Shaping a nanobody against a DUF4259 domain-containing protein

The target, a DUF4259 domain-containing protein from Kitasatospora: MGSWDTGPFDNDDAADLGDELDEAAPERRAALVRAALTRALRKSDCLEHGDGLRAVAAAALVASHCPGGTPVTTAHGPRQPLPPLADLRPLAARAVARALGPDSELTEGWYAFAAYQTWRNELEHLQTVLRDPPPPTQATLF

The starting nanobody, numbered sequentially along its chain: DVQLQASGGGSVQAGGSLRLSCVASQNLSRFYYMGWYRQVPGSQRERVALINDDETAYAGSVEGRFTISRDNAKNSIYLQMNNLKPEDSAVYYCRALLSTSYWGQGTQVTVSS

In silico complex, binder last:
């Protein structure tokens, strides 16, 4: 049995998404990121563990294109260039919220293992990055 | 395709012991973690004990009395249940987590006062 991994691509389900992105034609990559996010938001009785892990990885990619985000640079993350993803920020924020929620298999072991608490803290930080409002418009004079 | 077979339930007086076994159809190293859960009719299934490569974890109500363990050579996890109480009576299920959850068929534990 494997331990909980703390990096967004340090698990097999997320690594599979990274491989899919590297294999896809460049013009299809944003759609794959979007699909991982929307799959986690489909109405269902429970967010399955693998779907949640893929959605978190997709959200980390989106966040890396946003103010306050950091690059995704793990050995298992995608190596090919990605188009701008910042437009997916609201969708990614919703997916992360689902992954942290009570109907997610990702939270079931949360308080049971020490490594899981570290992973949860990273996910909450990710959500903070995704929820930043745009800067206010400065030229409202008359 | 993961199959789990749970066994070892039975009837015992309060203060007694039982050992549950769960055999997986696959190598245990494939799973993120495994665990034991229990359910009393009319209630939600509750977590009892979890195990992965590095750690074990227990519900507060069983800590100090129950021990989860594994034997990778036999593709099995176990639950040693000591000092059993009537409140421990339930159907016990094993679970293995991969991209989704796989559940064994339950094994009944009955503790009489």
């Amino acid at each position: 049995m494997g331990s909980w991994d703390t990096g967004p691509f340090d698990n097999d389900d997320a690594a599979d998404l990274g491989d899919e992105l590297d294999e896809a034609a460049p013009e299809r990559r944003a759609a794959l990121v979007r699909a991982a996010l929307t799959r986690a938001l489909r109405k269902s009785d429970c967010l399955e563990h693998g779907d949640g892990l893929r959605a978190v990885a997709a959200a980390a990619l989106v966040a890396s294109h946003c103010p306050g985000g950091t690059p995704v640079t793990t050995a298992h993350g995608p190596r090919q260039p990605l188009p701008p993803l910042a437009d997916l920020r609201p969708l990614a924020a919703r997916a992360v919220a689902r992954a942290l929620g009570p109907d997610s298999e990702l939270t079931e072991g949360w308080y049971a293992f020490a490594a899981y608490q570290t992973w949860r803290n990273e996910l909450e930080h990710l959500q903070t990055v995704l929820r930043d409002p745009p800067p206010p418009t400065q030229a409202t004079l008359f | 395709d993961v199959q789990l077979q749970a066994s070892g339930g039975g009837s015992v007086q309060a203060g007694g012991s039982l050992r549950l076994s769960c055999v997986a159809s696959q190598n245990l190293s494939r799973f993120y973690y495994m665990g034991w859960y229990r359910q009393v009719p009319g209630s939600q299934r509750e977590r009892v004990a979890l195990i992965n490569d590095d750690e074990t974890a227990y519900a507060g109500s069983v800590e100090g009395r129950f021990t989860i363990s594994r034997d990778n050579a036999k593709n099995s996890i176990y639950l040693q249940m000591n000092n059993l109480k009537p409140e421990d009576s339930a159907v016990y299920y094993c679970r293995a987590l991969l991209s989704t959850s796989y559940w064994g068929q339950g094994t009944q534990v009955t503790v009489s006062s």

All structures here, and all judgments of whether binding rises, falls or holds, are computed rather than measured.

The first step makes Tyr33→Trp in CDR1 and Thr100→Pro in CDR3. Tyr33 rests against the target's Phe113, and Thr100 against its Glu48. The variant is far less likely to bind, by the model, and the starting sequence remains the working design. No reliable pose emerges. Tryptophan may be too bulky, or proline may distort the loop; the pair cannot be separated.

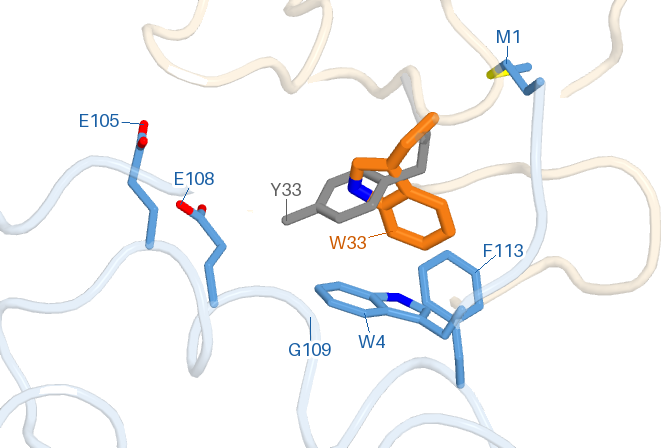
Tyr33→Trp overlaid on the earlier pose near the target's Trp4, Gly109 and Phe113, with the old side chain gray, the new one orange and target residues blue. The close-ups each come from a single predicted structure, whose polar contacts are dashed; the text counts only contacts that most of the models share.

Next come Leu28→Phe, Glu55→Met and Ser101→His. Leu28 grazes the target's Met1, Glu55 meets its Phe113 and hydrogen-bonds to its Ala114 backbone, and Ser101 hydrogen-bonds to its Glu105. A much weaker binder is expected, so the replacements are dropped. Again the complex cannot be placed with confidence. Methionine cannot supply the glutamate's hydrogen bond, and histidine may crowd a site that fits serine.

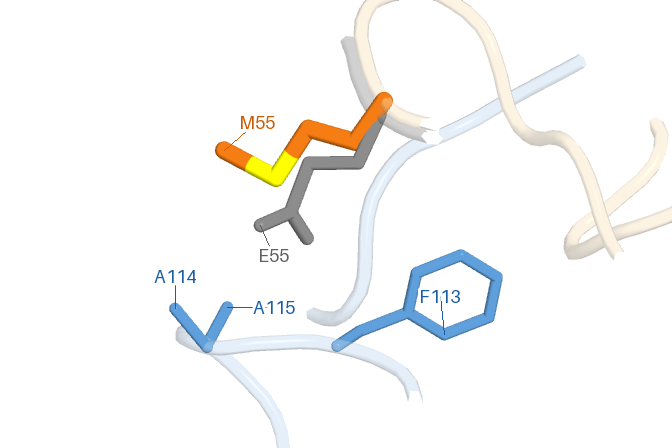
Glu55→Met overlaid on the earlier pose, with the target's Phe113, Ala114 and Ala115.

Ser29→Glu and Met34→Ser follow in CDR1. Ser29 only brushes the target's Met1, and Met34 has no consistent contact. The variant is about as likely to bind, by the model, and is not adopted. Neither new residue holds the target, which probably explains the indifference.

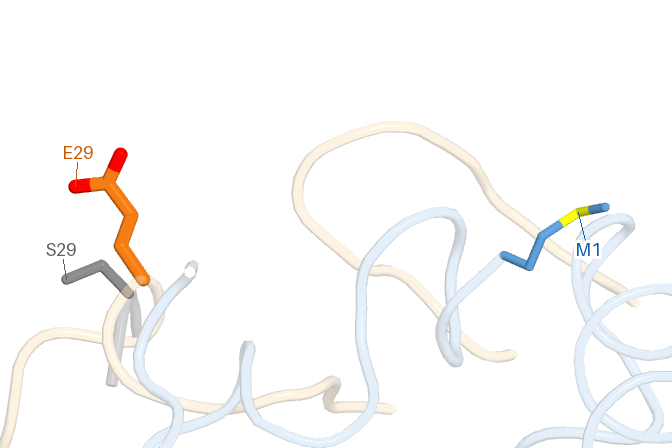
Ser29→Glu beside the target's Met1.

The next step pairs Tyr32→Arg with Leu97→His. Tyr32 hydrogen-bonds to the target's Asp13 and lies against its His49 and Leu53; Leu97 also touches that histidine. This is expected to be a far weaker binder and is discarded. With no dependable pose to inspect, we can only infer that the surface around the target's His49 prefers a ring and a nonpolar chain to these polar substitutes.

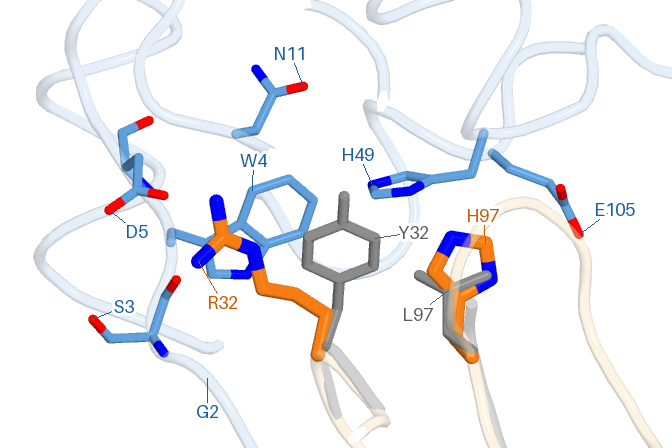
Tyr32→Arg and Leu97→His overlaid on the earlier pose, near the target's Trp4, Asn11 and His49.

Now take Asn52→Ser in CDR2 with Leu97→Ile. The old residues contact the target's Phe113 and His49, respectively. By the model, the variant is more likely to bind, and it becomes the working design. Both new residues keep those partners, while Tyr32 gains a hydrogen bond to the target's Asp13 backbone and Glu55 one to its Ala115 backbone. Some contacts disappear elsewhere, but the binder may be seated better overall.

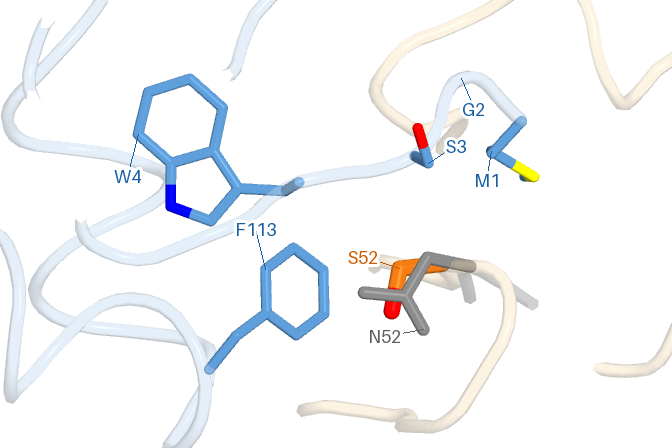
Asn52→Ser with the target's Trp4 and Phe113.

Phe31→Met, Ser52→Asn and Asp53→Lys come together. In the working design, Phe31 and Asp53 have no regular partner, while Ser52 touches the target's Phe113. A stronger binder is expected, and all three are carried forward. Met31 meets the target's Met1 and forms a backbone hydrogen bond with its Gly2. Asn52 reaches the target's Trp4 as well as Phe113, and Lys53 lies along its Met1 and Ser3, making a salt bridge to its Asp5. Tyr32 and Tyr33 also gain contact with that tryptophan. A fuller grip on the target's N-terminus seems to outweigh hydrogen bonds lost at its Glu105 and Glu108.

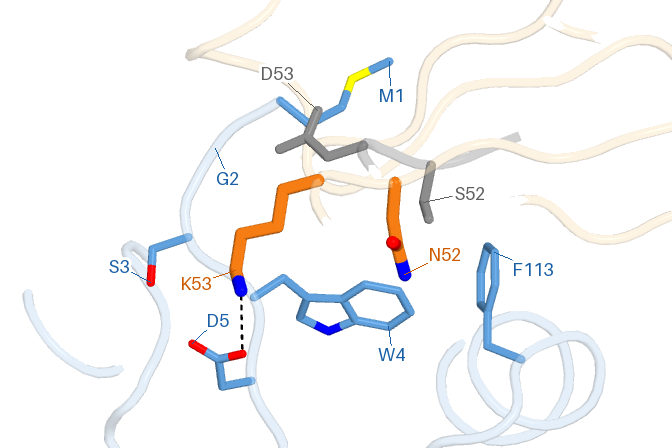
Asp53→Lys and Ser52→Asn with the target's Met1 through Asp5 and Phe113.

The following step makes Asp54→Lys, Ala57→Val and Arg95→His. Asp54 sits near the like charge of the target's Asp5, Ala57 touches its Ala112 and Phe113, and Arg95 forms a salt bridge with its Glu105. The result is more likely to bind, by the model, and takes over as the working design. Lys54 replaces Lys53 as the partner of the target's Asp5, and Val57 stays against its Phe113. His95 makes no lasting contact, but Thr100 now hydrogen-bonds to the target's Glu105. Turning repulsion into attraction is a plausible reason, though no replacement is tested alone.

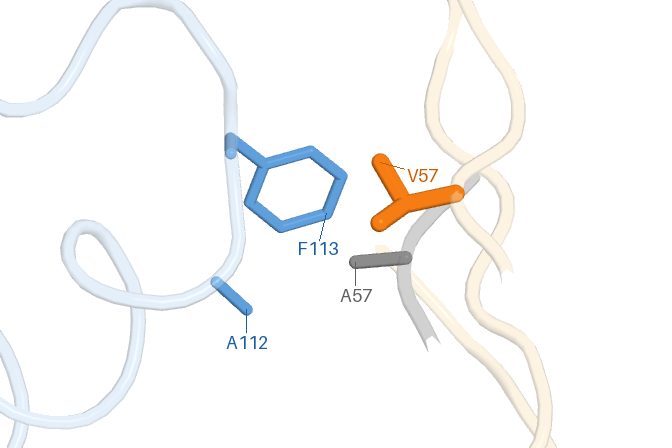
Ala57→Val beside the target's Ala112 and Phe113.

Consider Leu28→Ile, Val57→Ala and Leu98→Gly. Leu28 now leans on the target's Met1 and Val57 on its Phe113, while the backbone of Leu98 hydrogen-bonds to its His49. The variant is expected to be a weaker binder and is set aside. Ile28 only skims that methionine, and Ala57 touches the target's Ala112 and Phe113. Gly98 keeps the backbone bond, but neighboring Ser99 and Thr100 lose contacts, suggesting that glycine loosens CDR3. New salt bridges from Arg30 do not make up the difference.

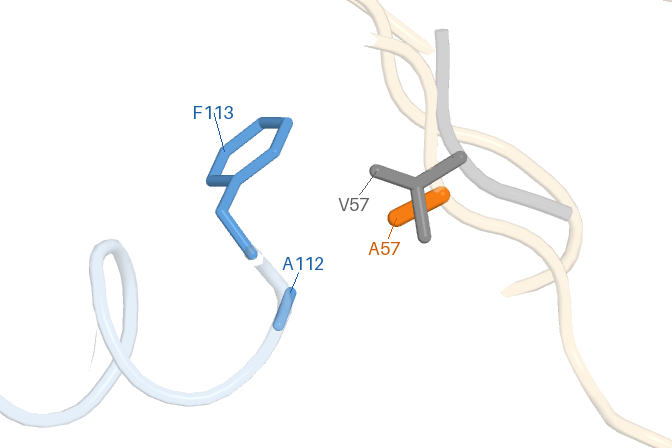
Val57→Ala beside the target's Ala112 and Phe113.

Leu28→Phe, Lys53→Tyr and Ser101→Thr are tried next. Leu28 contacts the target's Met1, Lys53 lightly brushes its first three residues, and Ser101 bonds to its Glu105 through both backbone and side chain. The model finds binding about equally likely, so the working design stands. Thr101 preserves both bonds, and Tyr53 spreads over the target's Met1, Ser3, Trp4, Asp5 and Trp110. However, Phe28 loses touch, and Tyr32 and Tyr33 leave the target's Trp4. Gains and losses apparently cancel.

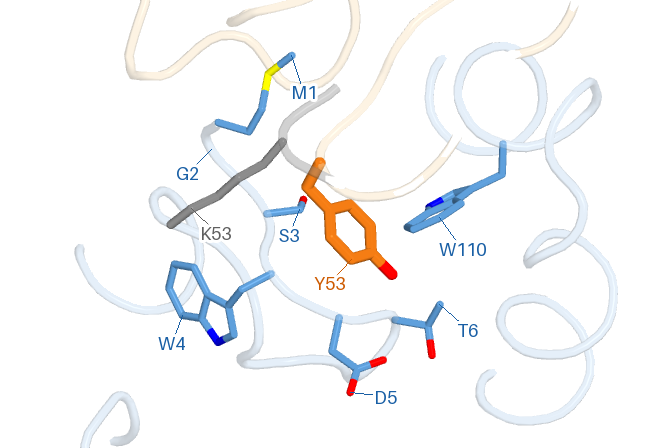
Lys53→Tyr with the target's Met1 through Thr6 and Trp110.

Another step combines Lys53→Arg, Leu98→Glu and Ser101→Glu. Lys53 is at the fringe of the target's N-terminus, and Leu98 and Ser101 hydrogen-bond to its His49 and Glu105, respectively. Binding is much less likely, by the model, and nothing is kept. Arg53 reaches the target's Trp4, but Glu98 scarcely meets its His49, and Glu101 faces the like charge of its Glu105. Repulsion in place of hydrogen bonds is a likely contributor.

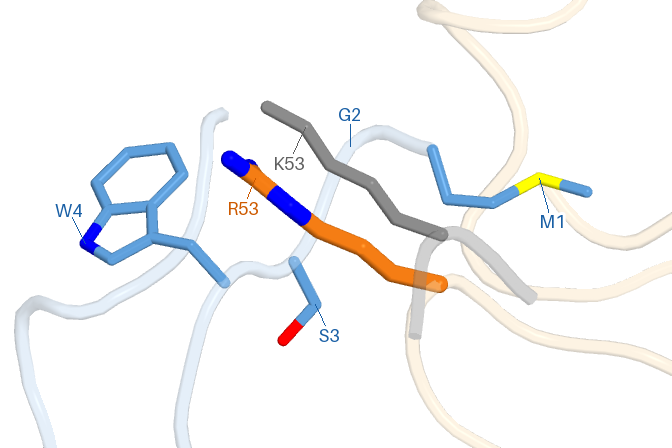
Lys53→Arg with the target's Met1 through Trp4.

Then come Ser29→Ile, Asn52→Thr and Ile97→Asp. Ser29 shares a backbone hydrogen bond with the target's Gly2, Asn52 contacts its Phe113, and Ile97 its His49. The expected binder is far weaker and is not retained. No trustworthy pose is found. Aspartate puts a charge where a hydrocarbon chain lay, echoing the earlier histidine at 97, although both came with other replacements.

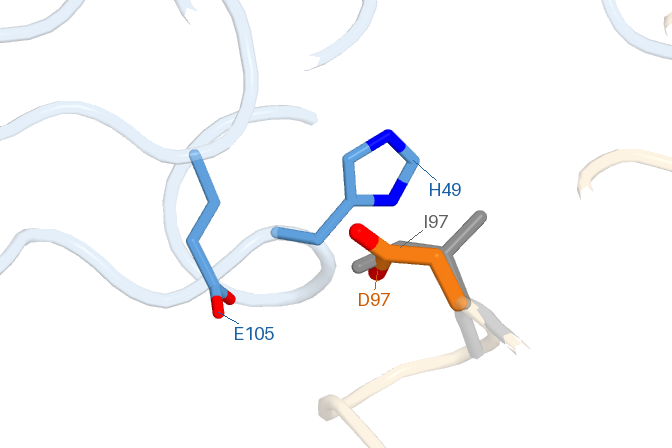
Ile97→Asp overlaid on the earlier pose, with the target's His49 and Glu105.

Leu28→Ile returns, this time with Asn52→Ser. The old residues rest on the target's Met1 and Phe113, respectively. The variant is less likely to bind, by the model, leaving the working design unchanged. Ser52 keeps its partner, but Ile28 does not, and Ser29 and Met31 lose their backbone bonds to the target's Gly2. CDR1 seems to slacken its hold on the N-terminus.

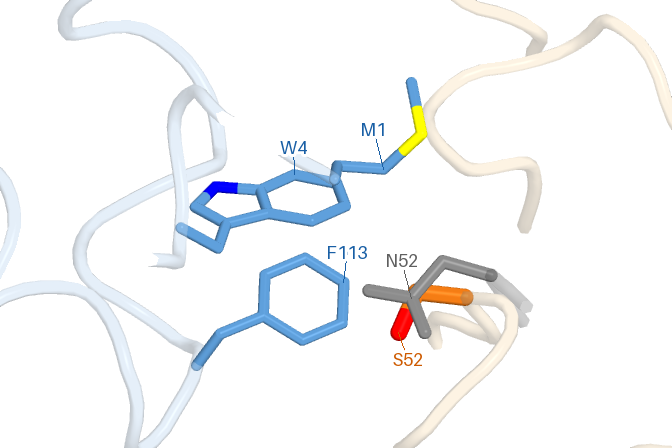
Asn52→Ser with the target's Met1, Trp4 and Phe113.

Now come Tyr32→Phe, Lys53→Arg and Leu98→Trp. Tyr32 nestles among the target's Trp4, Asn11, His49 and Leu53, hydrogen-bonding to its Asp13 side chain and the backbones of its Asp12 and Asp13. Lys53 grazes the N-terminus, and Leu98 bonds to the target's His49. A much weaker binder is expected, and the variant is dropped. The pose shifts: Phe32 meets the target's Ser3, His49, Gly109 and Trp110, with no hydrogen bonds. Arg53 touches the target's Trp4, and Trp98 keeps the backbone bond. The missing hydroxyl probably removes an anchor, though the other replacements may contribute.

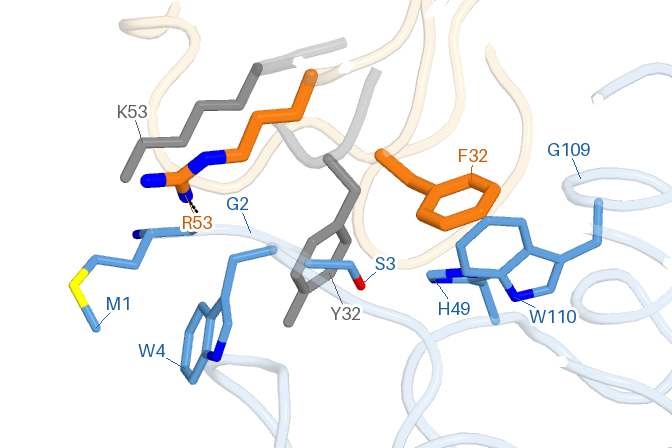
Tyr32→Phe and Lys53→Arg with the target's Ser3, Trp4, His49, Gly109 and Trp110.

Asn52→Ser is next paired with Leu98→Gly, at positions touching the target's Phe113 and His49. By the model this variant is less likely to bind, and it is not kept. Both contacts survive, but Tyr33 leaves the target's Trp4 and Ser101 loses a hydrogen bond to its Glu105. Arg30 again gains salt bridges without rescuing the result. Glycine may loosen CDR3, as suspected before; serine at 52 accompanied an earlier gain, so its effect is uncertain.

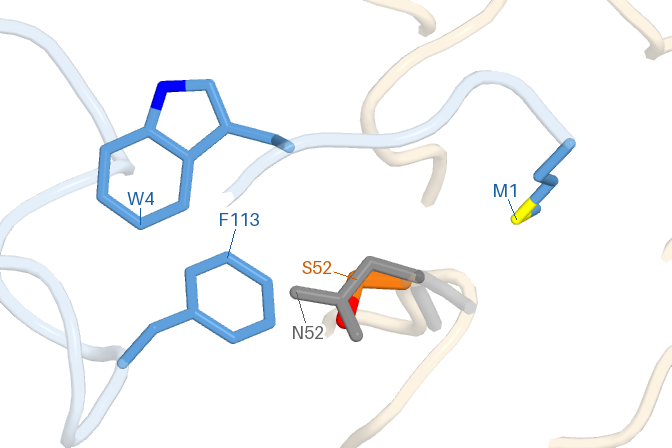
Asn52→Ser near the target's Met1, Trp4 and Phe113.

Met31→Phe and Ile97→Leu restore two starting residues. Met31 has a backbone bond to the target's Gly2, and Ile97 lies against its His49. The variant is expected to be a far weaker binder and is discarded. Leu97 keeps its contact, but Phe31 has none, Ser29 loses its bond to the target's Gly2, and Tyr32 its bond to the target's Asp13 backbone. At least one of the two earlier replacements evidently matters, perhaps by positioning CDR1.

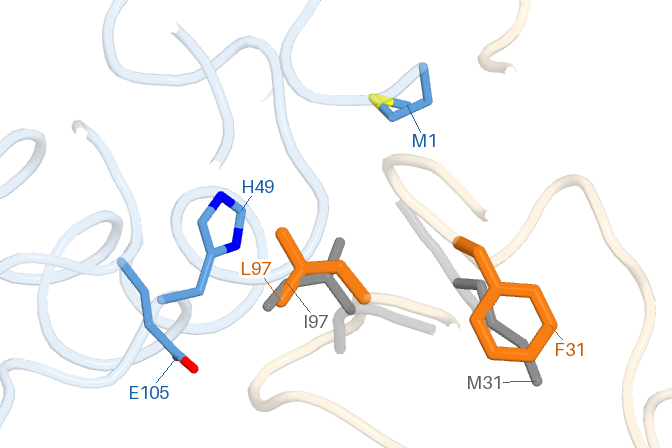
Ile97→Leu and Met31→Phe with the target's Met1, His49 and Glu105.

The best design overall carries Phe31→Met, Asp53→Lys, Asp54→Lys, Ala57→Val, Arg95→His and Leu97→Ile. Its interface is predicted with confidence, and it is expected to be a far stronger binder than the start.

Its sequence: DVQLQASGGGSVQAGGSLRLSCVASQNLSRMYYMGWYRQVPGSQRERVALINKKETVYAGSVEGRFTISRDNAKNSIYLQMNNLKPEDSAVYYCHAILSTSYWGQGTQVTVSS

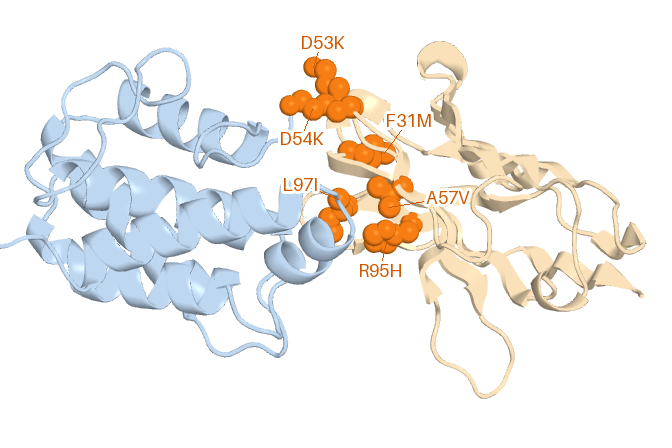
The whole final complex, with the target pale blue, the binder pale orange and side chains that differ from the start as orange spheres.

The predictions favor a binder that holds the target's N-terminus with CDR1, placing Leu28 against Met1 and the backbones of Ser29 and Met31 against Gly2. They favor tyrosine at binder position 32, with a ring for the target's Trp4, His49 and Leu53 and a hydroxyl for its Asp13. Binder residues Tyr33, Leu50, Asn52, Glu55 and Val57 gather around the target's Phe113, and a positive charge at 54 complements its Asp5. In CDR3, they favor isoleucine at 97 against the target's His49, backbone bonds from 98 and 99, and small hydroxyl side chains at 100 and 101 for its Glu105.

Since replacements always came in groups, the cautions are inferences. The predictions disfavor acidic residues facing the target's Asp5 or Glu105, polar residues at binder position 97, glycine at 98, loss of the tyrosine at 32, and restoring Phe31 and Leu97 together. Extra contacts elsewhere are not expected to pay for a loosened CDR1 or CDR3.